Researcher: A lone histidine, the target's only aromatic residue, sits among leucines, valines and alanines on the helices that form this site. The target is a ribbon-helix-helix CopG domain-containing protein from Hyphomicrobiales, and the binder is a helical miniprotein.

Target: MTVDDRLEIRITGEEKAALGQRAKAEGIPVSTLMRRGIRAVLQRPGRLEAQDAGAIVALCRRVNSLAARLDTIGANSDEIRALQRDLAQAHADGRSLLER

Starting binder: SKKEQLRDFLYSFFSVLEKKIEKIKKGKKAKSAQAEVLKSLTKEEKKSIVELKEEFKKNPEYKEFFIFFEKFFGKNFKILLKN

Modelled complex:
């Protein structure tokens, strides 16, 4: 059984141009690039994977801890700088974990 | 997607915390970060969080996420159930 059905969607002119530029840069047809994108979406349906659950929960706990620290912090510049560093690190870890 | 919904929620949280740090540096008293995050959520974001919680509740591999959402949204959970 082949999967040769057709799907039509409306996209912006900007999106169409970007797809063409990407396909040219990679030296592949636009249709190949689009099929690759569809397979990536299907393989990564945007769900939370079980293998990532622990890291994501730990990140959420870190965010709650930062909020609690911030609610009790005074104007101490050392504590503020430490909190800023910890927040920036949590943000970077979140990008690495949730944007991959 | 559930991953994107969680990402967007956490990024809103980061934004609120960054703003609260700036207020504290200027000597201003800041409100609870959790309350500020909950007030800043759009209707769509609140719906997404409720959907996320229900998905975690149904799936035993996500039990730790369900416990987190229960703990975080405790007394404020009714605010998230409103449309």
């Amino acid at each position: 059984m082949t999967v040769d059905d057709r799907l039509e969607i409306r996209i912006t002119g900007e999106e169409k141009a970007a797809l063409g530029q990407r396909a040219k840069a990679e030296g592949i047809p636009v249709s190949t690039l689009m099929r690759r994108g569809i397979r990536a979406v299907l393989q990564r349906p945007g769900r939370l994977e079980a293998q990532d659950a622990g890291a994501i929960v730990a990140l959420c706990r870190r965010v709650n801890s930062l909020a609690a620290r911030l609610d009790t912090i005074g104007a101490n510049s050392d504590e503020i700088r430490a909190l800023q560093r910890d927040l920036a690190q949590a943000h970077a870890d979140g990008r690495s974990l949730l944007e991959r | 997607s559930k991953k994107e919904q969680l990402r967007d929620f956490l990024y809103s949280f980061f934004s609120v915390l960054e703003k609260k740090i700036e207020k504290i540096k200027k000597g201003k008293k800041a409100k609870s970060a959790q309350a500020e995050v909950l007030k800043s959520l759009t209707k769509e974001e609140k719906k997404s969080i409720v959907e996320l919680k229900e998905e975690f509740k149904k799936n035993p591999e996500y039990k730790e996420f369900f416990i987190f959402f229960e703990k975080f949204f405790g007394k404020n959970f009714k605010i998230l159930l409103k449309n």

Modeller: Every structure and effect on binding here is a computed estimate, presumably reasonable but never measured.

Researcher: The first step gives the binder lysine in place of Arg7, which touches target Leu98 from helix 1, and glutamate in place of Lys71, which has no lasting contact from helix 4. How is the favourability of binding affected?

Modeller: It is predicted to go up, so this becomes the baseline. Lys7 still touches Leu98 and Glu71 finds no steady partner, so the contacts don't explain the gain.

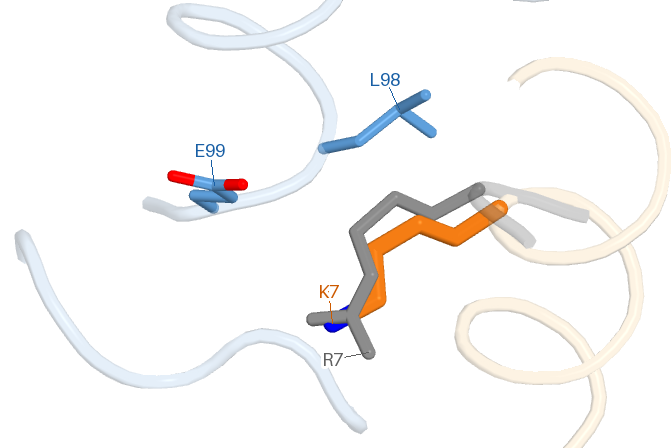
Lysine in place of Arg7 near target Leu98 and Glu99, with the old side chain gray, the new one orange and target residues blue. Only one of the repeated predictions is pictured each time, with dashes for its possible hydrogen bonds; the text goes by what most predictions agree on, which may be fewer bonds.

Researcher: Take tyrosine in place of Lys25, which rests on target Ile80, and serine in place of Phe72, which grazes target Asn64. Tell me what that does to affinity.

Modeller: It lowers predicted affinity sharply, and the baseline stays. The binder has no reliable placement. Losing the phenylalanine might loosen its fold, but either swap could be responsible.

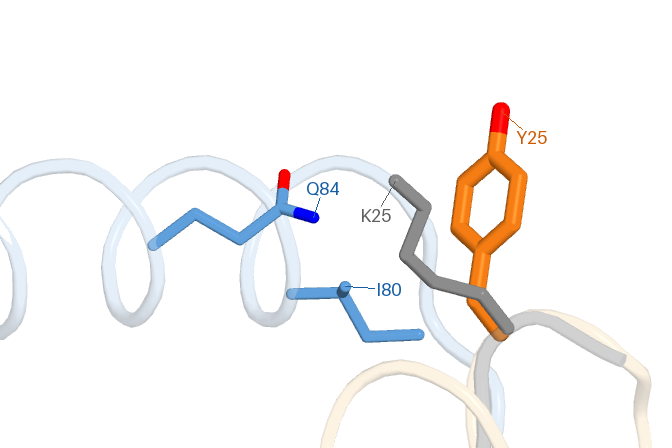
Tyrosine in place of Lys25, with target Ile80 and Gln84.

Researcher: Is aspartate in place of Glu71, which has no steady target partner, something I'd regret ordering?

Modeller: Probably; predicted binding gets worse, so glutamate stays. Asp71 finds no partner either. The charge is the same, so aspartate's poorer fit in a helix may be the cause.

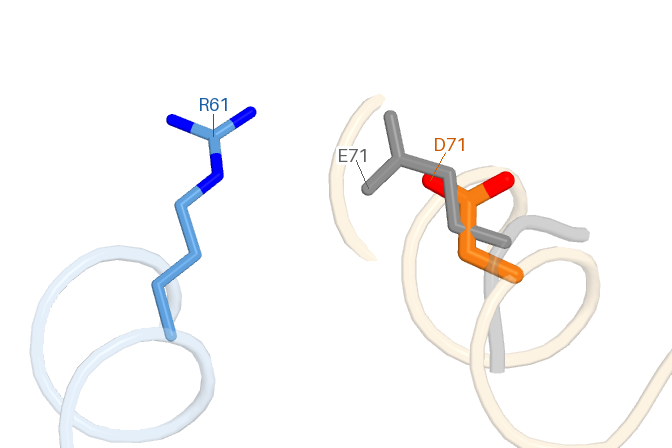
Aspartate in place of Glu71, with target Arg61.

Researcher: Consider leucine in place of Phe13, which touches target Val63 and Ala67, and histidine in place of Phe65, which covers target Leu48, Ala53, Ile56 and Val57. What happens to the favourability of binding?

Modeller: It goes far down in the prediction, and neither swap is kept. No convincing complex forms. Polar histidine seems ill suited to that greasy patch, though the leucine may contribute.

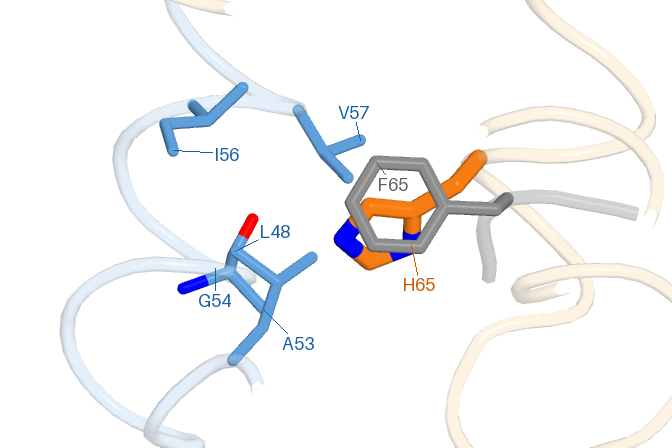
Histidine in place of Phe65, with target Leu48, Ala53, Ile56 and Val57.

Researcher: Now threonine in place of Lys3, methionine in place of Phe13 and phenylalanine in place of Glu18. On the target, Lys3 touches Gly46 and Leu98, pairs with Asp52 and hydrogen-bonds to the backbone of Leu97 and Arg100. Phe13 meets Val63 and Ala67, while Glu18 touches Leu87 and hydrogen-bonds to His91. What does this do to affinity?

Modeller: It raises predicted affinity greatly, and all three enter the baseline. Thr3 only brushes target Arg47 and Leu48, Met13 keeps Val63, and Phe18 spreads over Leu87, Ala88 and His91. Burying that largely nonpolar surface may outweigh the lost polar bonds, but no swap can be credited alone.

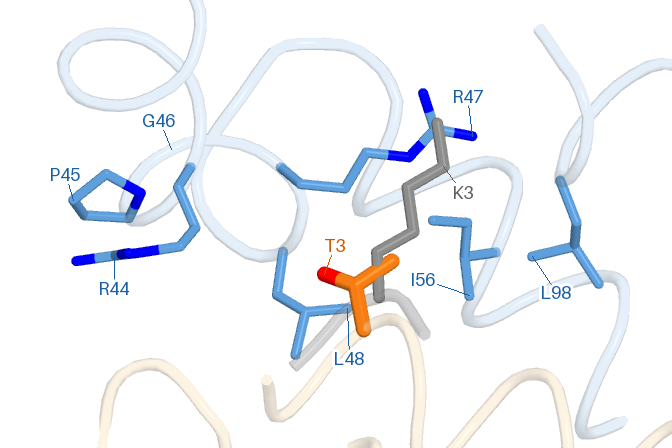
Threonine in place of Lys3, with target residues including Gly46, Arg47, Leu48 and Leu98.

Researcher: Would I regret lysine in place of Thr3, valine in place of Leu10 and arginine in place of Lys39? Thr3 skims target Arg47 and Leu48, Leu10 touches target Cys60, and Lys39 has no regular contact.

Modeller: Probably; modelled binding gets much worse, so the baseline holds. Lys3 meets target Gly46, Val10 touches Leu98 instead of Cys60, and Arg39 stays unengaged. Binder Phe68 also loses target Asn64. Valine is shorter and less comfortable in a helix, which may unsettle the fit.

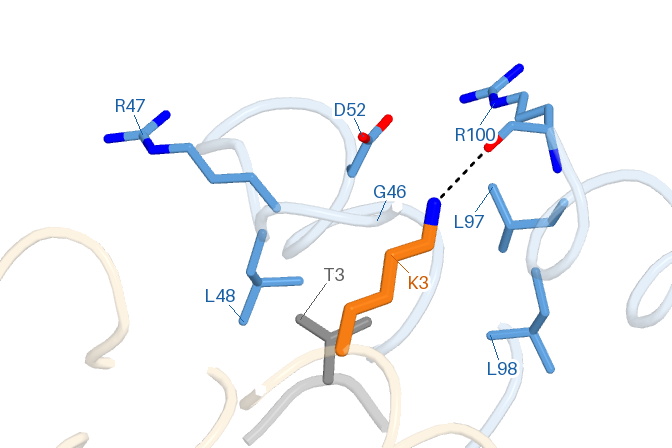
Lysine in place of Thr3, with target residues including Gly46, Asp52, Leu98 and Arg100.

Researcher: How does the favourability of binding respond to valine in place of Phe14, which nestles among target Val63, Leu87, Ala90 and His91?

Modeller: It is computed to fall steeply, so phenylalanine stays. Valine reaches the same residues except Ala90. As the only swap here, it suggests that being hydrophobic is not enough: this hollow needs the bulk of the ring.

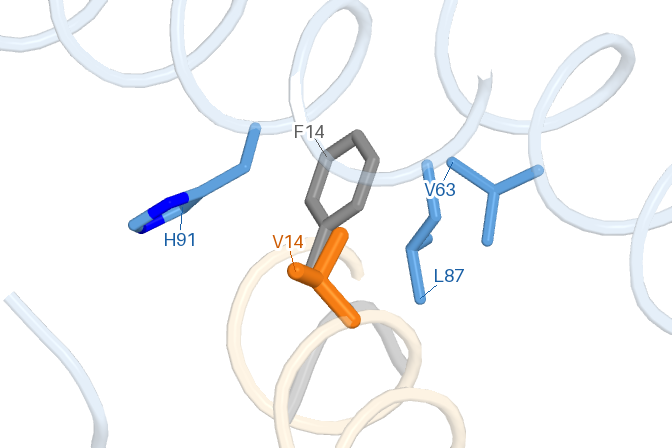
Valine in place of Phe14, with target Val63, Leu87 and His91 and the old binder laid onto the new pose.

Researcher: Try methionine in place of Lys7, valine in place of Tyr11 and leucine in place of Tyr62. Lys7 and Tyr11 both touch target Leu98 and make polar bonds to Glu99, with Tyr11 also on Arg95. Tyr62, in a loop, touches target Leu48 and hydrogen-bonds to Glu49. Tell me the effect on affinity.

Modeller: Predicted affinity is lower, and the baseline stands. Met7 reaches target Leu48, Ile56, Leu59, Gly94, Leu97 and Leu98, but Val11 makes only glancing contact and Leu62 disengages. The new packing apparently cannot repay the loss of both tyrosines and the bonds to the target's glutamates.

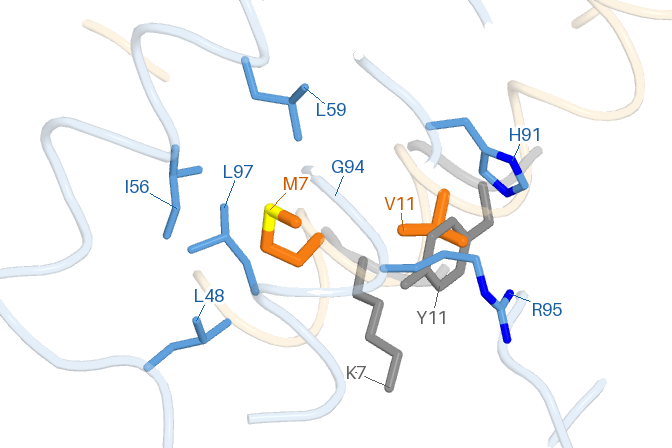
Methionine in place of Lys7 and valine in place of Tyr11, with target residues including Ile56, Leu59, His91 and Arg95 and the old binder laid onto the new pose.

Researcher: Is proline in place of Leu6, which lies against target Cys60, an order I'd regret?

Modeller: Probably; expected binding is far worse, so leucine stays. The binder has no dependable position on the target. Proline cannot donate a backbone hydrogen bond, so it likely distorts helix 1 as well as removing a hydrophobic contact.

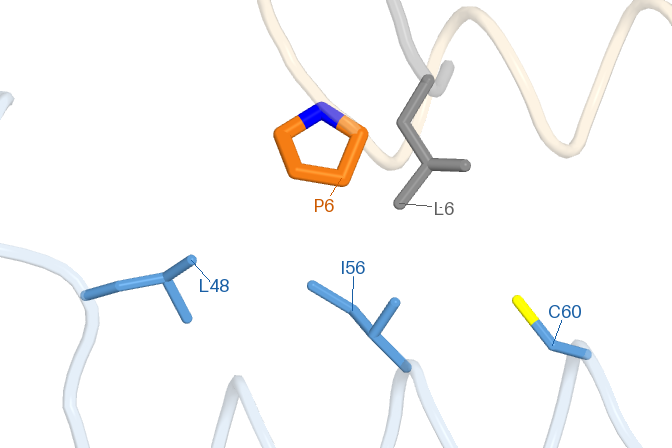
Proline in place of Leu6, with target Leu48, Ile56 and Cys60.

Researcher: Take aspartate in place of Lys2, lysine in place of Thr3 and glutamate in place of Phe18. The first two lightly touch the target around Leu48, and Phe18 covers Leu87, Ala88 and His91. Which way does the favourability of binding move?

Modeller: Far down, by prediction, and nothing is carried forward. Asp2 loses contact, Lys3 meets target Gly46, Leu48 and Leu98, and Glu18 hydrogen-bonds to His91 but gives up Ala88. This undoes two swaps from the earlier large gain, suggesting that at least one of them matters.

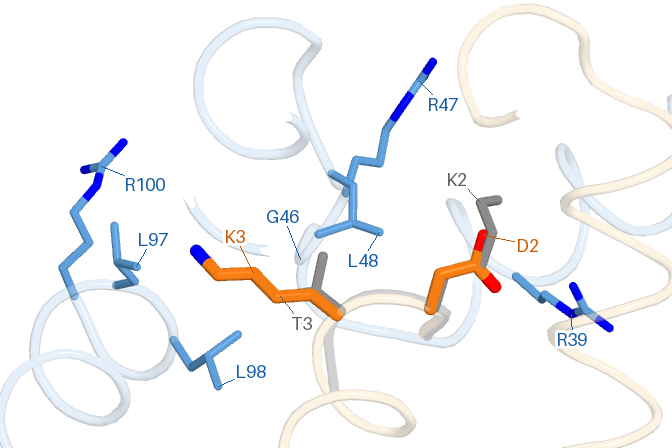
Lysine in place of Thr3 and aspartate in place of Lys2, with target residues including Gly46, Arg47 and Leu48 and the old binder laid onto the new pose.

Researcher: What do proline in place of Ala30, in helix 2, and histidine in place of Lys78, in helix 5, do to affinity? Neither old residue steadily touches the target.

Modeller: They lower predicted affinity a great deal, so the baseline remains. Pro30 grazes target Leu70 and His78 stays unengaged. Binder Lys20 loses its salt bridge to target Asp71, and binder Ile24 leaves Leu70. Proline may be disturbing the neighbouring end of helix 1.

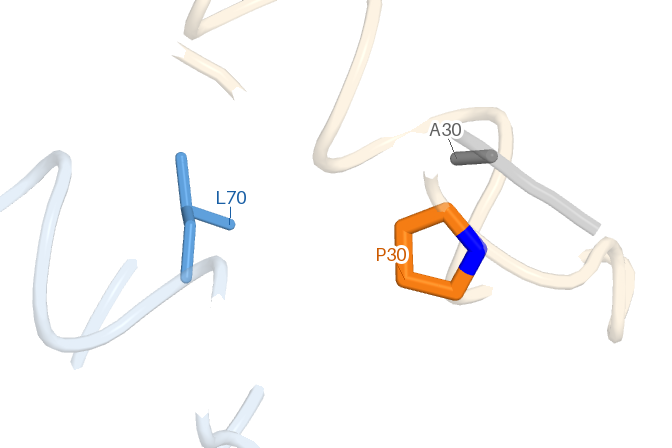
Proline in place of Ala30, with target Leu70.

Researcher: Would I regret serine in place of Lys29, a loop residue with no lasting target contact?

Modeller: No, predicted binding improves, and this is the new baseline. Ser29 makes no steady contact either. Elsewhere, binder Leu6, Phe9 and Leu10 gain target Ile56, Cys60 and Leu59 respectively, while binder Leu17 and Ala33 lose contacts around target Leu70. The loop may let helix 1 settle differently, an indirect effect.

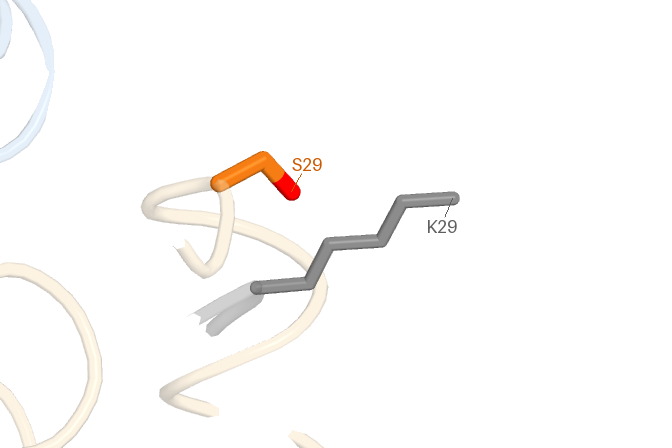
Serine in place of Lys29, with no target residue close enough to be drawn.

Researcher: How favourable is binding with asparagine in place of Phe14, from the hollow by target His91, and isoleucine in place of Lys25, which touches target Ile80?

Modeller: Much less so in the prediction, and both are dropped. No trustworthy bound arrangement emerges. Asparagine, like valine, probably underfills the hollow, and it is polar too. The isoleucine's share is unknown.

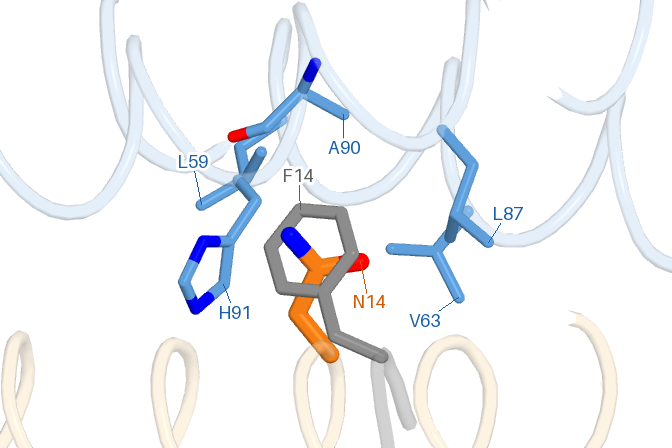
Asparagine in place of Phe14, with target Leu59, Val63, Leu87, Ala90 and His91.

Researcher: Tell me what glycine in place of Phe9 and tyrosine in place of Leu10 do to affinity. Both old residues touch target Cys60, and Leu10 also meets Leu59 and Leu98.

Modeller: They cut predicted affinity heavily, leaving the baseline as it is. Gly9 touches nothing steadily. Tyr10 keeps Leu59 and Leu98, adds Gly94 and hydrogen-bonds to the target backbone at Ala90, but leaves Cys60. Glycine may weaken the helix, and tyrosine, like valine, may fit less well than leucine.

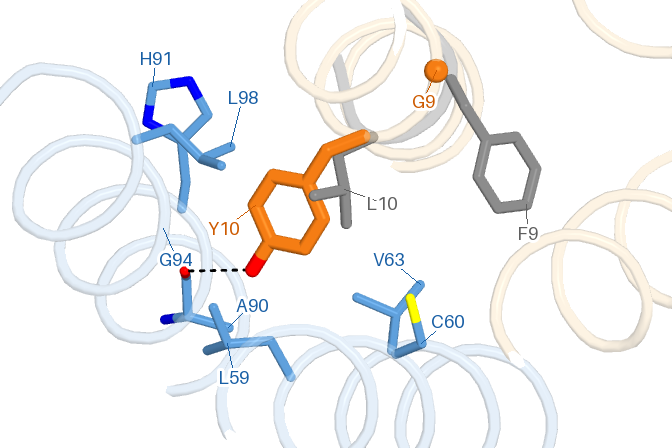
Tyrosine in place of Leu10 and glycine in place of Phe9, with target residues including Leu59, Cys60, Ala90 and Leu98.

Researcher: Would I be sorry to order glutamate in place of Phe18, glutamine in place of Lys20 and glutamate in place of Lys25? On the target, Phe18 covers Leu87, Ala88 and His91, Lys20 touches Leu70 and pairs with Asp71, and Lys25 rests on Ile80.

Modeller: Probably; computed binding is much worse, so the baseline is unchanged. Glu18 and Glu25 hydrogen-bond to target His91 and Gln84 respectively, but Glu18 loses Ala88, and neutral Gln20 keeps Leu70 without the salt bridge. Those hydrogen bonds seem a poor trade for the ring and the charge pair.

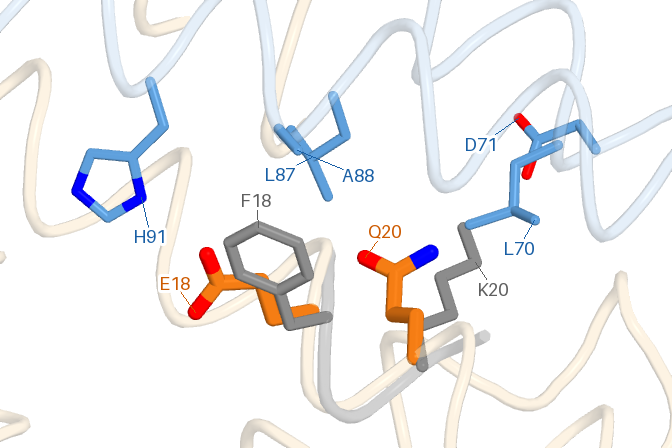
Glutamate in place of Phe18 and glutamine in place of Lys20, with target Leu70, Asp71, Leu87, Ala88 and His91.

Researcher: Consider aspartate in place of Lys2, alanine in place of Phe68 and histidine in place of Lys78. Lys2 touches target Glu49, Phe68 lies across target Val57, Cys60 and Arg61, and Lys78 has no steady partner. How is the favourability of binding affected?

Modeller: It is predicted to be about the same, so the baseline is retained. Asp2 and His78 have no steady contacts, and Ala68 keeps only a backbone hydrogen bond to target Asn64. The ring seems dispensable, unless gains such as binder Met13 reaching target Cys60 compensate. This also points suspicion away from Asp2 and His78 in the earlier losses.

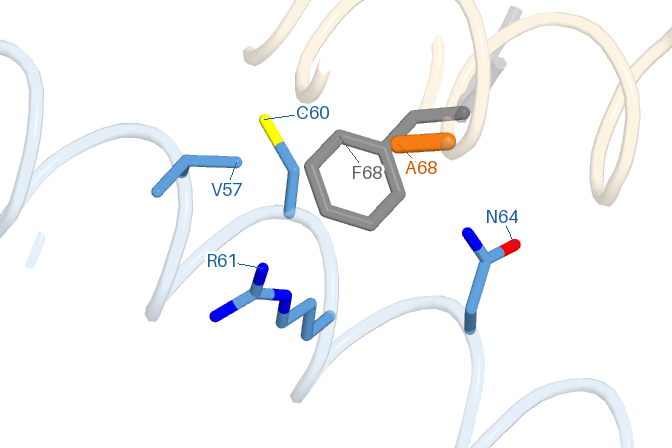
Alanine in place of Phe68, with target Val57, Cys60, Arg61 and Asn64.

Researcher: What happens to affinity with glutamate in place of Tyr11, asparagine in place of Met13 and phenylalanine in place of Leu17? On the target, Tyr11 touches His91 and Arg95 and hydrogen-bonds to Glu99, Met13 meets Val63, and Leu17 touches Ala67 and Leu87.

Modeller: Predicted affinity drops sharply, and none is kept. The complex has no credible arrangement. Glu11 might repel target Glu99, Asn13 brings polarity to a nonpolar surface, and Phe17 may crowd it, but their effects can't be separated.

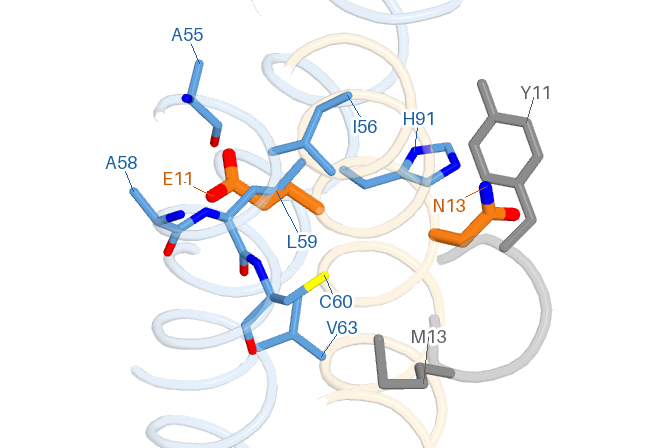
Glutamate in place of Tyr11 and asparagine in place of Met13, with target residues including Leu59, Cys60, Val63 and His91 and the variant laid onto the earlier design's pose.

Researcher: Which design is best overall?

Modeller: The baseline carrying Thr3, Lys7, Met13, Phe18, Ser29 and Glu71. It is predicted to bind far better than the start, with a confidently modelled interface.

Final binder: SKTEQLKDFLYSMFSVLFKKIEKIKKGKSAKSAQAEVLKSLTKEEKKSIVELKEEFKKNPEYKEFFIFFEEFFGKNFKILLKN

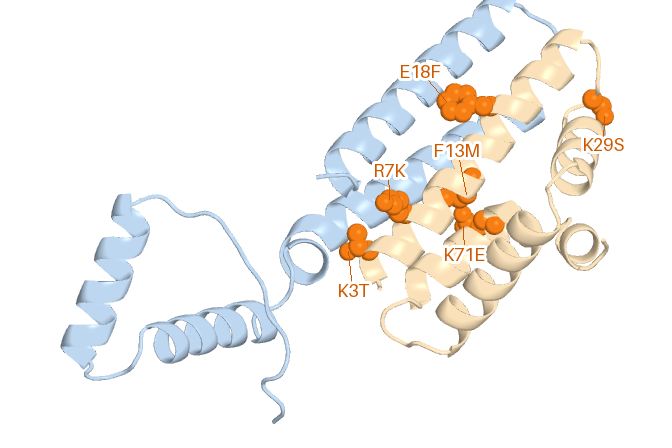
The final complex, with the target pale blue, the binder pale orange and side chains that differ from the start as orange spheres.

Researcher: What does this target want from a binder?

Modeller: The predictions favor an unbroken helix 1 with a hydrophobic face. The clearest need is a large ring at binder position 14, among target Val63, Leu87, Ala90 and His91. Leucine suits position 6, near target Ile56. From combined swaps, the evidence also leans toward binder Phe18 over His91, Leu10 against Leu59 and Cys60, nonpolar Met13 and Leu17, and Phe65 on target Ile56 and Val57, while Phe68 appears to matter less.

Around that core, they favor binder Lys7 and Tyr11 facing target Glu99, and Lys20 facing target Asp71. The binder's Ser29, and glutamate over aspartate at its position 71, seem to help indirectly. They disfavor proline or glycine in the helices, small or polar side chains in the hydrophobic core, and giving up a well-seated ring for a hydrogen bond.